How can a helical minibinder cover a surface of strands and loops where methionines, valines and isoleucines lie among polar groups? Burying the greasy side chains is favorable, but each polar group buried with them loses water and needs a new partner. Our target, a DUF3617 family protein from Pseudorhodoplanes sp., poses this problem. All structures here are predicted, and binding outcomes are computed from them, not measured.

Target: MKVPRGAVSIHSGCPVAPCACRATLAAMLGSLLLIRAAGAVEAVRPGQWRITTRVLMNGTTMPAEVKTRCLTAEQAGDPARTFSPEVASVNTACERLDQKLDRGRLTWRMRCRGQIDIDVAGEFNFDSPERYIATVRTKAFMAGRPVADSSAAIEGVHAGPCP

Starting binder: MSKKEKSFSRILKTFFKMLEKQVDELDGDLNREEAEMLVQAHFATLLYHMPDIDDDEYEEFEEKLEKFLDKVERKRKKKKKKKKK

Predicted complex (target, then binder):
């Protein structure tokens, strides 16, 4: 049995601090809506990000992996989509069970069915437009029995404009 | 990518060392097919945390997997010989 590379991409979007939502309407608000036009939508900052991932598996901590990724303004403006997994077209049968973004905290759960069944849960905390911390937990099952369990601690830090 | 010992290669070394220990704790009860299933299930969980591995990195995994399975099989054969006494 093989696990295809890229079957599911948990970090398909660049890790990012939320860019300010397109708050182009802030200047035109009346008195009722004025007070939140800019501040409520300070989101992930677009640009280049440095992502550090450290996986824990069966009590063993893997060496840290550091990667960079360029995030567009559109990706930064939609953190729920950008930081939730996307279903790869190579493998089938992944579905997102829930997703919630509230006050800079994004949580989601996903389930993939195949020769190996996978349950994944993520929590992302966007502490500022330039930094987030996340935890992702993954469990694998074969024939309904748990066979593997891992988690990742992830830190994303904004590192400037894209090259 | 400029060094021989890239971060993914170090992750794979730790990964297979962990699994060798786990297989040793099972006292050689796994045949080759069962050992491969164990590795593939754990690797599947690893892939969900590291979405951007490339074809060369995946080939490195497959090479190390084959060596790991050969080692498991050799250990199993040695234990079978000792039990025949």
């Amino acid at each position: 049995m093989k696990v295809p590379r890229g079957a599911v991409s948990i970090h398909s979007g660049c890790p990012v601090a939320p860019c300010a939502c397109r708050a182009t309407l802030a200047a035109m608000l009346g008195s009722l809506l004025l007070i939140r036009a800019a501040g409520a939508v300070e989101a992930v900052r677009p640009g280049q990000w440095r992502i550090t991932t450290r996986v824990l598996m069966n009590g063993t901590t893997m060496p840290a992996e550091v990667k960079t990724r360029c995030l567009t303004a559109e990706q930064a403006g939609d953190p729920a989509r950008t930081f939730s997994p996307e279903v790869a077209s190579v493998n089938t049968a992944c579905e997102r069970l829930d997703q919630k973004l509230d006050r800079g905290r994004l949580t989601w759960r996903m389930r993939c069915r195949g020769q190996i069944d996978i349950d994944v849960a993520g929590e992302f905390n966007f502490d500022s437009p330039e930094r987030y911390i996340a935890t992702v937990r993954t469990k694998a099952f074969m024939a309904g029995r748990p066979v593997a369990d891992s988690s990742a601690a992830i830190e994303g830090v904004h590192a400037g404009p894209c090259p | 990518m400029s060094k021989k010992e890239k971060s993914f290669s170090r992750i794979l070394k730790t990964f297979f060392k962990m699994l060798e220990k786990q297989v040793d704790e099972l006292d050689g009860d796994l045949n080759r097919e069962e050992a491969e299933m164990l590795v593939q299930a754990h690797f599947a969980t690893l892939l969900y945390h590291m979405p951007d591995i490339d074809d060369d990195e995946y080939e490195e995994f497959e090479e190390k997997l084959e060596k790991f399975l050969d080692k498991v099989e050799r250990k199993r054969k040695k234990k079978k010989k000792k039990k025949k006494k």

Each mutant is compared with its parent, the best design so far. Changed residues belong to the binder, and the partners they touch belong to the target.

We begin with Ile11→Leu, Leu38→Ser, Leu47→Thr and Tyr58→Phe. Ile11 rests on target Met62 and Pro63, Leu38 grazes Val147, and Leu47 touches Val3, whose backbone hydrogen-bonds to Tyr58. Under these changes, predicted affinity falls steeply. The binder shifts, and neither Thr47 nor Phe58 holds a steady contact. Losing both holds on target Val3 may contribute.

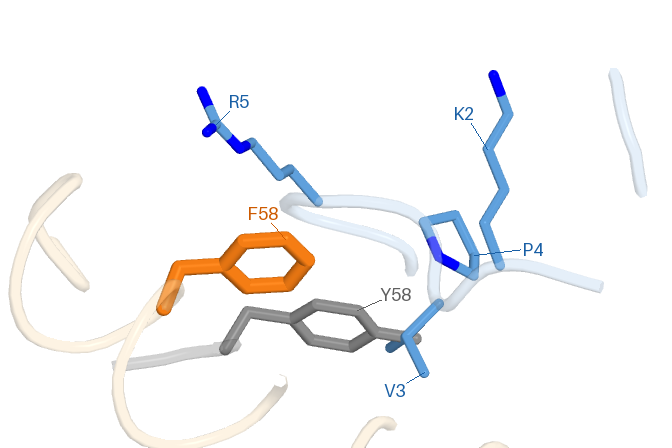
Tyr58→Phe near target Val3 and Arg5, with the old side chain gray, the new orange and target residues blue. Here and below, any dashes link polar atoms that lie close in one sampled model; some don't hold up in repeat predictions, and the text doesn't count them.

Next come Thr14→Ile and Pro51→Leu. Thr14, in helix 1, meets target Met62 and Pro63, while loop residue Pro51 meets Ser9 and His11. This mutant is predicted to be affinity-lowering. Ile14 keeps its partners, but Leu51 only brushes Val8 and the binder shifts. Proline's rigidity may help position the loop.

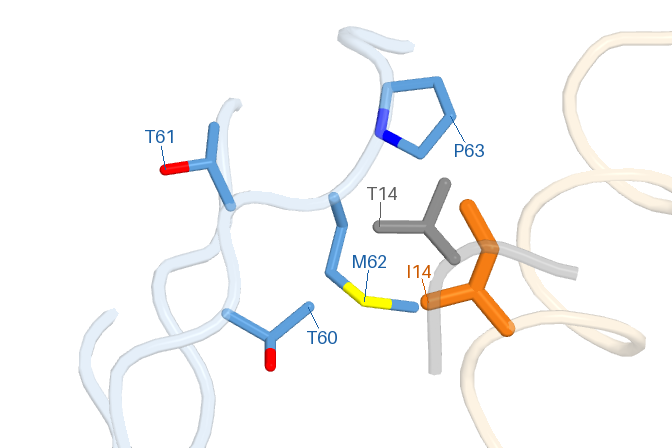
Thr14→Ile beside target Met62 and Pro63.

Now Pro51→Leu is paired with Glu36→Asp, at a helix 2 position that grazes target Met1. Our calculations indicate that the pair disfavors complex formation. Asp36 has no steady partner, and Leu51 lies against target Ile51 and Arg69. Two setbacks share the loss of proline, which implicates it without isolating it.

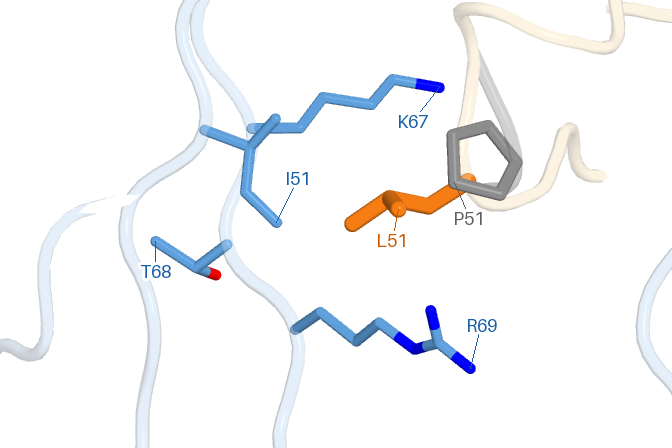
Pro51→Leu near target Ile51 and Arg69, with the old binder superimposed on the new pose.

Let's talk about Gln40→Leu. This helix 2 glutamine hydrogen-bonds to the backbone of target Met1 and Val3. The change hurts predicted binding. Leucine still touches both residues, but its hydrocarbon side chain cannot make those bonds, the likely cost.

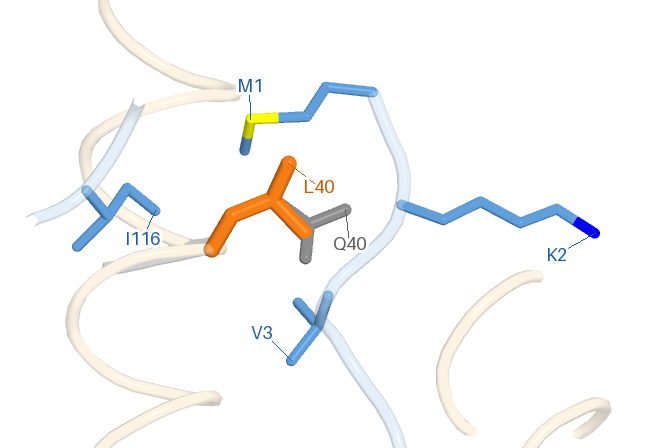
Gln40→Leu beside target Met1, Lys2 and Val3.

Gln40→Asp replaces the same glutamine, together with Met37→Leu, where methionine leans on target Met142. The pair is expected to make a tighter binder than the parent. Leu37 reaches Gln115 and Ile116 as well as Met142, while Asp40 touches Val3 without the backbone bonds. Broader packing by the branched leucine may outweigh their loss, though neither change is tested alone. Both carry forward.

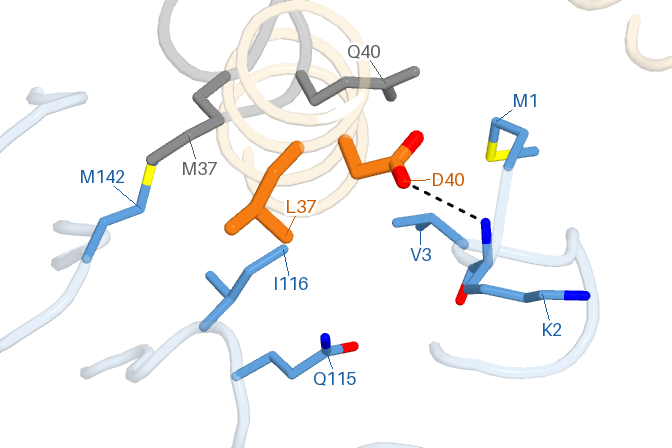
Gln40→Asp and Met37→Leu with target Val3, Gln115, Ile116 and Met142.

His49→Ala removes a helix 2 ring that lies across target strand residues, including Val55, Val136 and Ala152, and hydrogen-bonds to Ser150. Under this change, computed affinity hardly moves. The binder shifts, and Ala49 meets Val136 and Ile154. Perhaps histidine's contacts only just repay the cost of burying its polar ring. The parent stays.

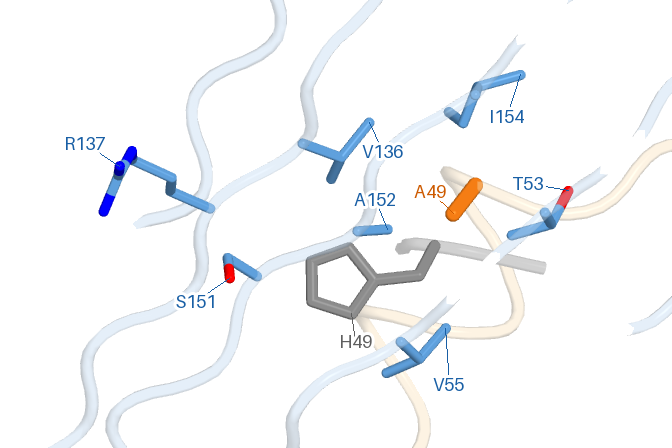
His49→Ala among target Val55, Val136, Ala152 and Ile154.

Now His49→Ala comes with Asp40→Gln, restoring glutamine where aspartate touches target Val3. The mutant is classed as roughly affinity-preserving in the prediction. In a shifted pose, Gln40 only grazes Asn91, and the Ala49 backbone hydrogen-bonds to His11 and Thr53. Glutamine does not recover its earlier bonds, which may be why it adds nothing. Neither change is kept.

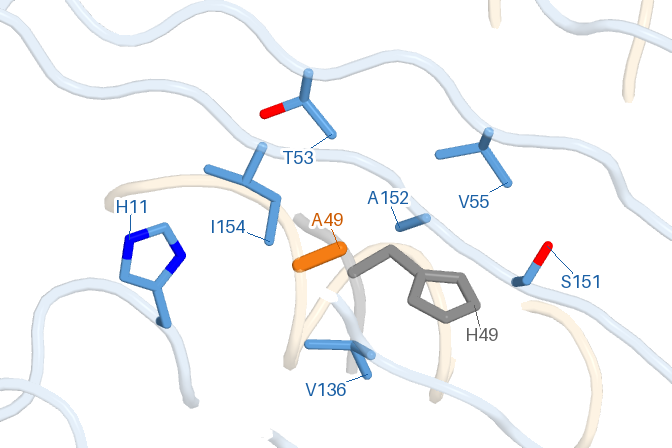
His49→Ala with target His11, Thr53 and Val136.

Thr45→Ala trims a helix 2 residue that touches target Thr138 and hydrogen-bonds to Ser150. Our calculations indicate that this favors complex formation. Ala45 keeps the Thr138 contact and gains none, so contacts do not explain the result. Alanine's stronger helix preference, or having no hydroxyl to strip of water, might. Ala45 joins the parent.

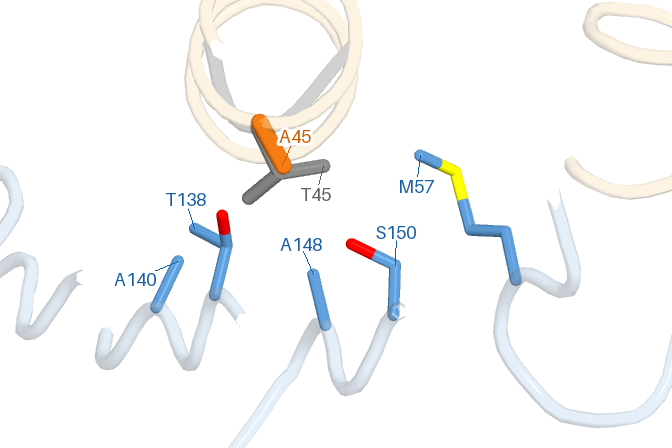
Thr45→Ala near target Thr138 and Ser150.

Consider Ile11→Phe, Phe15→His, Gln22→Ala and His49→Tyr. Ile11 now touches target Pro63 and Glu65, Phe15 covers Met57 and Met62, Gln22 grazes Asn58 and Val147, and His49 bonds to Ser150. The set badly hurts predicted binding. The binder adopts a different pose, with His15 on Val55 and Tyr49 just reaching Ser89 and Val90. Added polarity at the methionines or added bulk at positions 11 and 49 could be responsible.

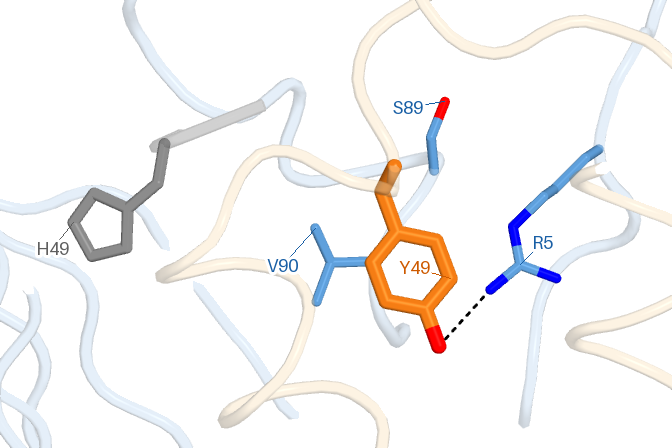
His49→Tyr near target Ser89 and Val90, with the old binder superimposed on the new pose.

Tyr48→Asn and His49→Ile alter that histidine and its neighbor, which contacts target Pro85, Val87, Ile118 and Val120. They are expected to make a much looser binder. In a shifted pose, Ile49 still meets Val55, Val136 and Ala152, but Asn48 makes only glancing contacts. A small amide probably cannot replace an aromatic ring on this nonpolar patch.

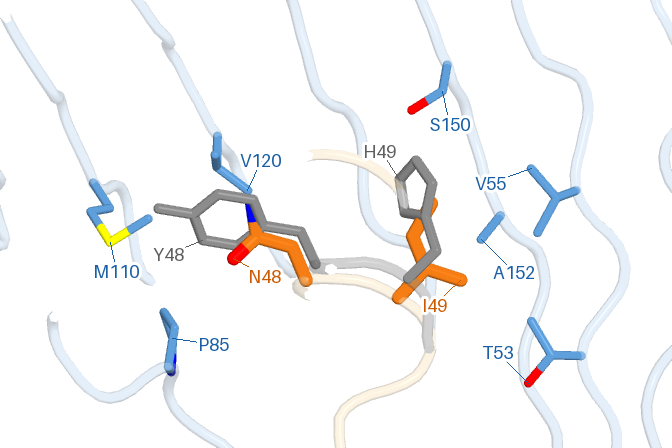
His49→Ile and Tyr48→Asn with target Val55, Pro85, Val120 and Ala152.

Ala44→Phe and Leu46→Val also fall in helix 2, where Ala44 grazes target Ile118 and Leu46 covers Val55 and Met57. Under these changes, modelled affinity moves downward. Phe44 reaches Val87, Met110, Ile118 and Val120, but Val46 loses Val55 and binder Tyr48 loses Val120. The new ring may compete with existing packing, and valine suits helices less well than leucine.

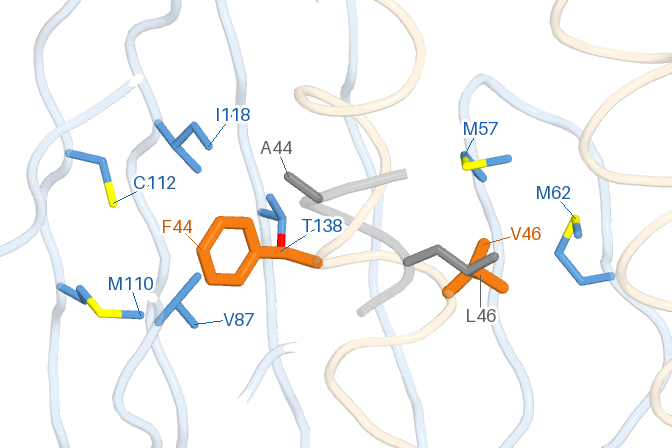
Ala44→Phe and Leu46→Val with target Met57, Val87, Met110 and Ile118.

Take Thr14→Val, beside target Met62 and Pro63, with Tyr48→Glu, on the patch around Val120. The pair is computed to be affinity-lowering. Val14 keeps its partners, while Glu48 touches Val120 and Thr138 but gives up Pro85, Val87 and Ile118. A charge in these greasy surroundings is plausibly costly.

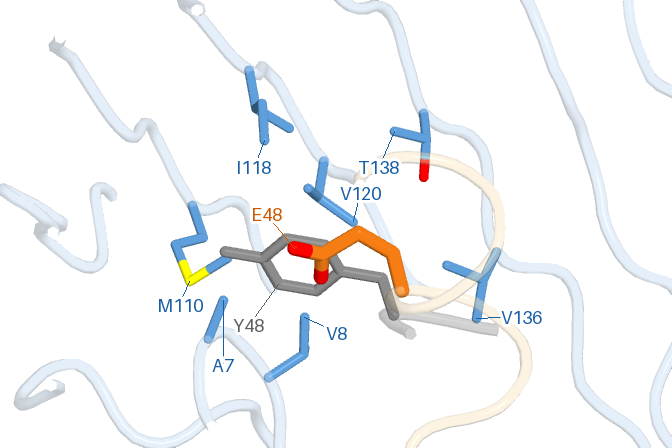
Tyr48→Glu near target Ile118, Val120 and Thr138.

Phe8→Thr and Ala41→Val replace a ring that skims target Glu65 and a methyl group against Ile116. Our calculations indicate that they strongly disfavor complex formation. Thr8 still skims Glu65 and Val41 adds Ile118, yet binder Leu38 and His42 lose packing against Met142 and Val147, respectively. Valine may crowd the interface, or removing the ring may loosen the binder's own fold.

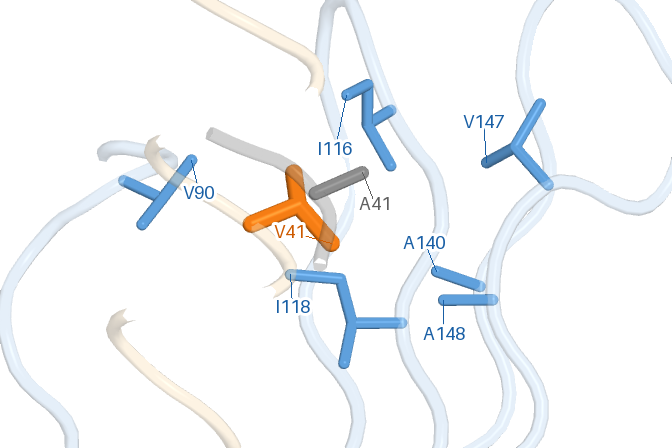
Ala41→Val beside target Ile116 and Ile118.

Let's turn to Thr14→Tyr, Tyr48→Met, Met50→Lys and Asp52→Trp. Thr14 and Tyr48 occupy the target's Met62 and Val120 patches. In the loop, Met50 touches Thr53 and Glu65, and the Asp52 backbone bonds to Lys67. The combination greatly hurts predicted binding. The binder shifts, Tyr14 keeps its partners, and Trp52 settles against Trp49, Leu71 and Phe83, among others, but Met48 and Lys50 scarcely engage. The new patch apparently cannot repay the abandoned ones.

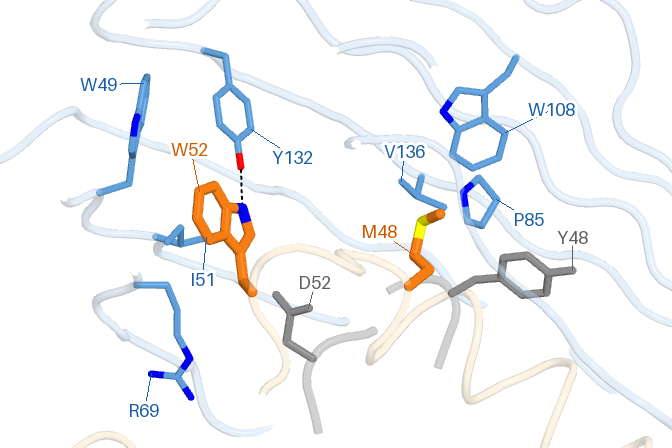
Tyr48→Met and Asp52→Trp with target Trp49, Arg69, Tyr132 and Val136.

Leu37→Ile and His42→Pro come next. Leu37 touches target Ile116 and Met142, and His42 hydrogen-bonds to Asn58 and the Val147 backbone. The expected result is a far looser binder. Ile37 retains its partners, but Pro42 makes neither bond. Proline also lacks a backbone NH and may distort helix 2.

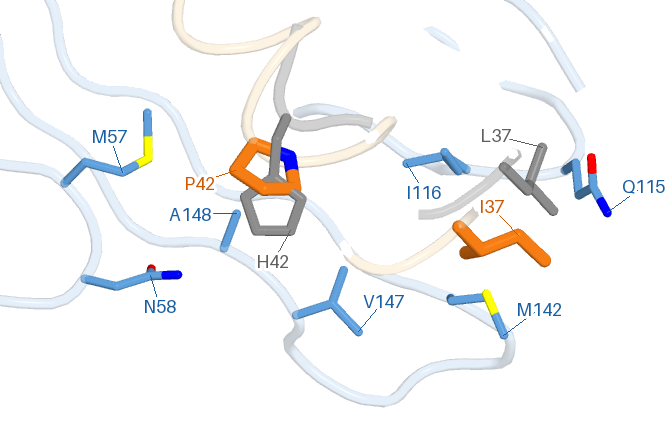
His42→Pro and Leu37→Ile with target Asn58, Ile116, Met142 and Val147.

Phe8→Leu and Leu46→Met revisit the ring near target Glu65 and the leucine on Val55 and Met57. Under this pair, predicted affinity drops sharply. Leu8 has no steady partner, Met46 keeps only Met57, and binder Phe15 loses Met62. These modest losses do not fully explain so large a drop.

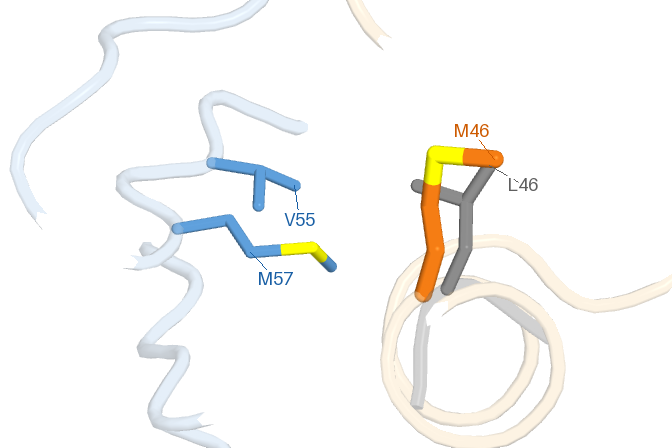
Leu46→Met beside target Val55 and Met57.

Now take Ser7→Gln, Arg10→Ala, His42→Asn and His49→Ala. Ser7 grazes target Ala64 and Glu65, Arg10 rests on Pro63, His42 bonds to Asn58 and Val147, and His49 bonds to Ser150. This mutant is predicted to be affinity-enhancing. Gln7 hydrogen-bonds to the Val66 backbone, Asn42 preserves both of His42's bonds, and the alanines make only light contact. Glutamine's longer reach may help, but no single change can take the credit. All four are kept.

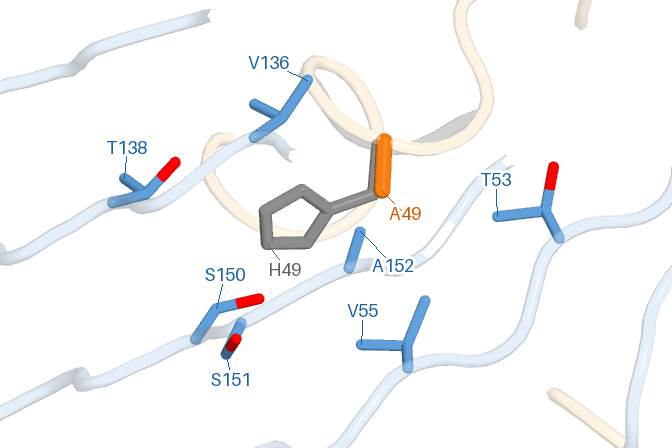
His49→Ala near target Thr53, Val55 and Ala152.

This mutant is the best design overall, with predicted binding far better than at the start. It carries Ser7→Gln, Arg10→Ala, Met37→Leu, Gln40→Asp, His42→Asn, Thr45→Ala and His49→Ala, and its interface is modelled with confidence.

Final binder: MSKKEKQFSAILKTFFKMLEKQVDELDGDLNREEAELLVDANFAALLYAMPDIDDDEYEEFEEKLEKFLDKVERKRKKKKKKKKK

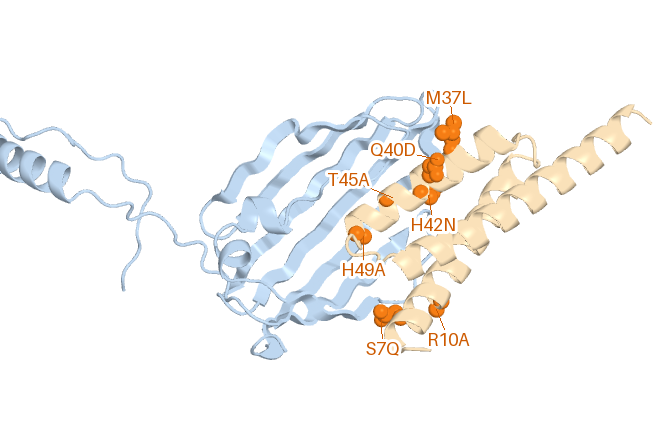
The final complex, with the target pale blue, the binder pale orange and side chains that differ from the start as orange spheres.

What does this target want? The predictions favor nonpolar packing supported by well-placed hydrogen bonds. On helix 1, binder Ile11, Thr14, Phe15 and Met18 cover the target stretch from Met57 to Pro63. On helix 2, Leu37 and Leu38 cover target Ile116, Met142 and Val147, Leu46 meets Met57, and the Tyr48 ring lies on Pro85 and Val120. Amides at binder positions 7, 22 and 42 bond to the target's backbone or Asn58. In the loop, binder Met50 rests on target Thr53 and Glu65, and Asp52 forms a salt bridge with Lys67.

Small side chains have their place too: alanine is favored over threonine at binder position 45, suffices at 49 and is retained at 41. Although the evidence comes from combined changes, the predictions argue against proline within helix 2, against replacing Phe8, Leu46, Tyr48 or Pro51, and against adding bulk that wins new contacts at the expense of established ones.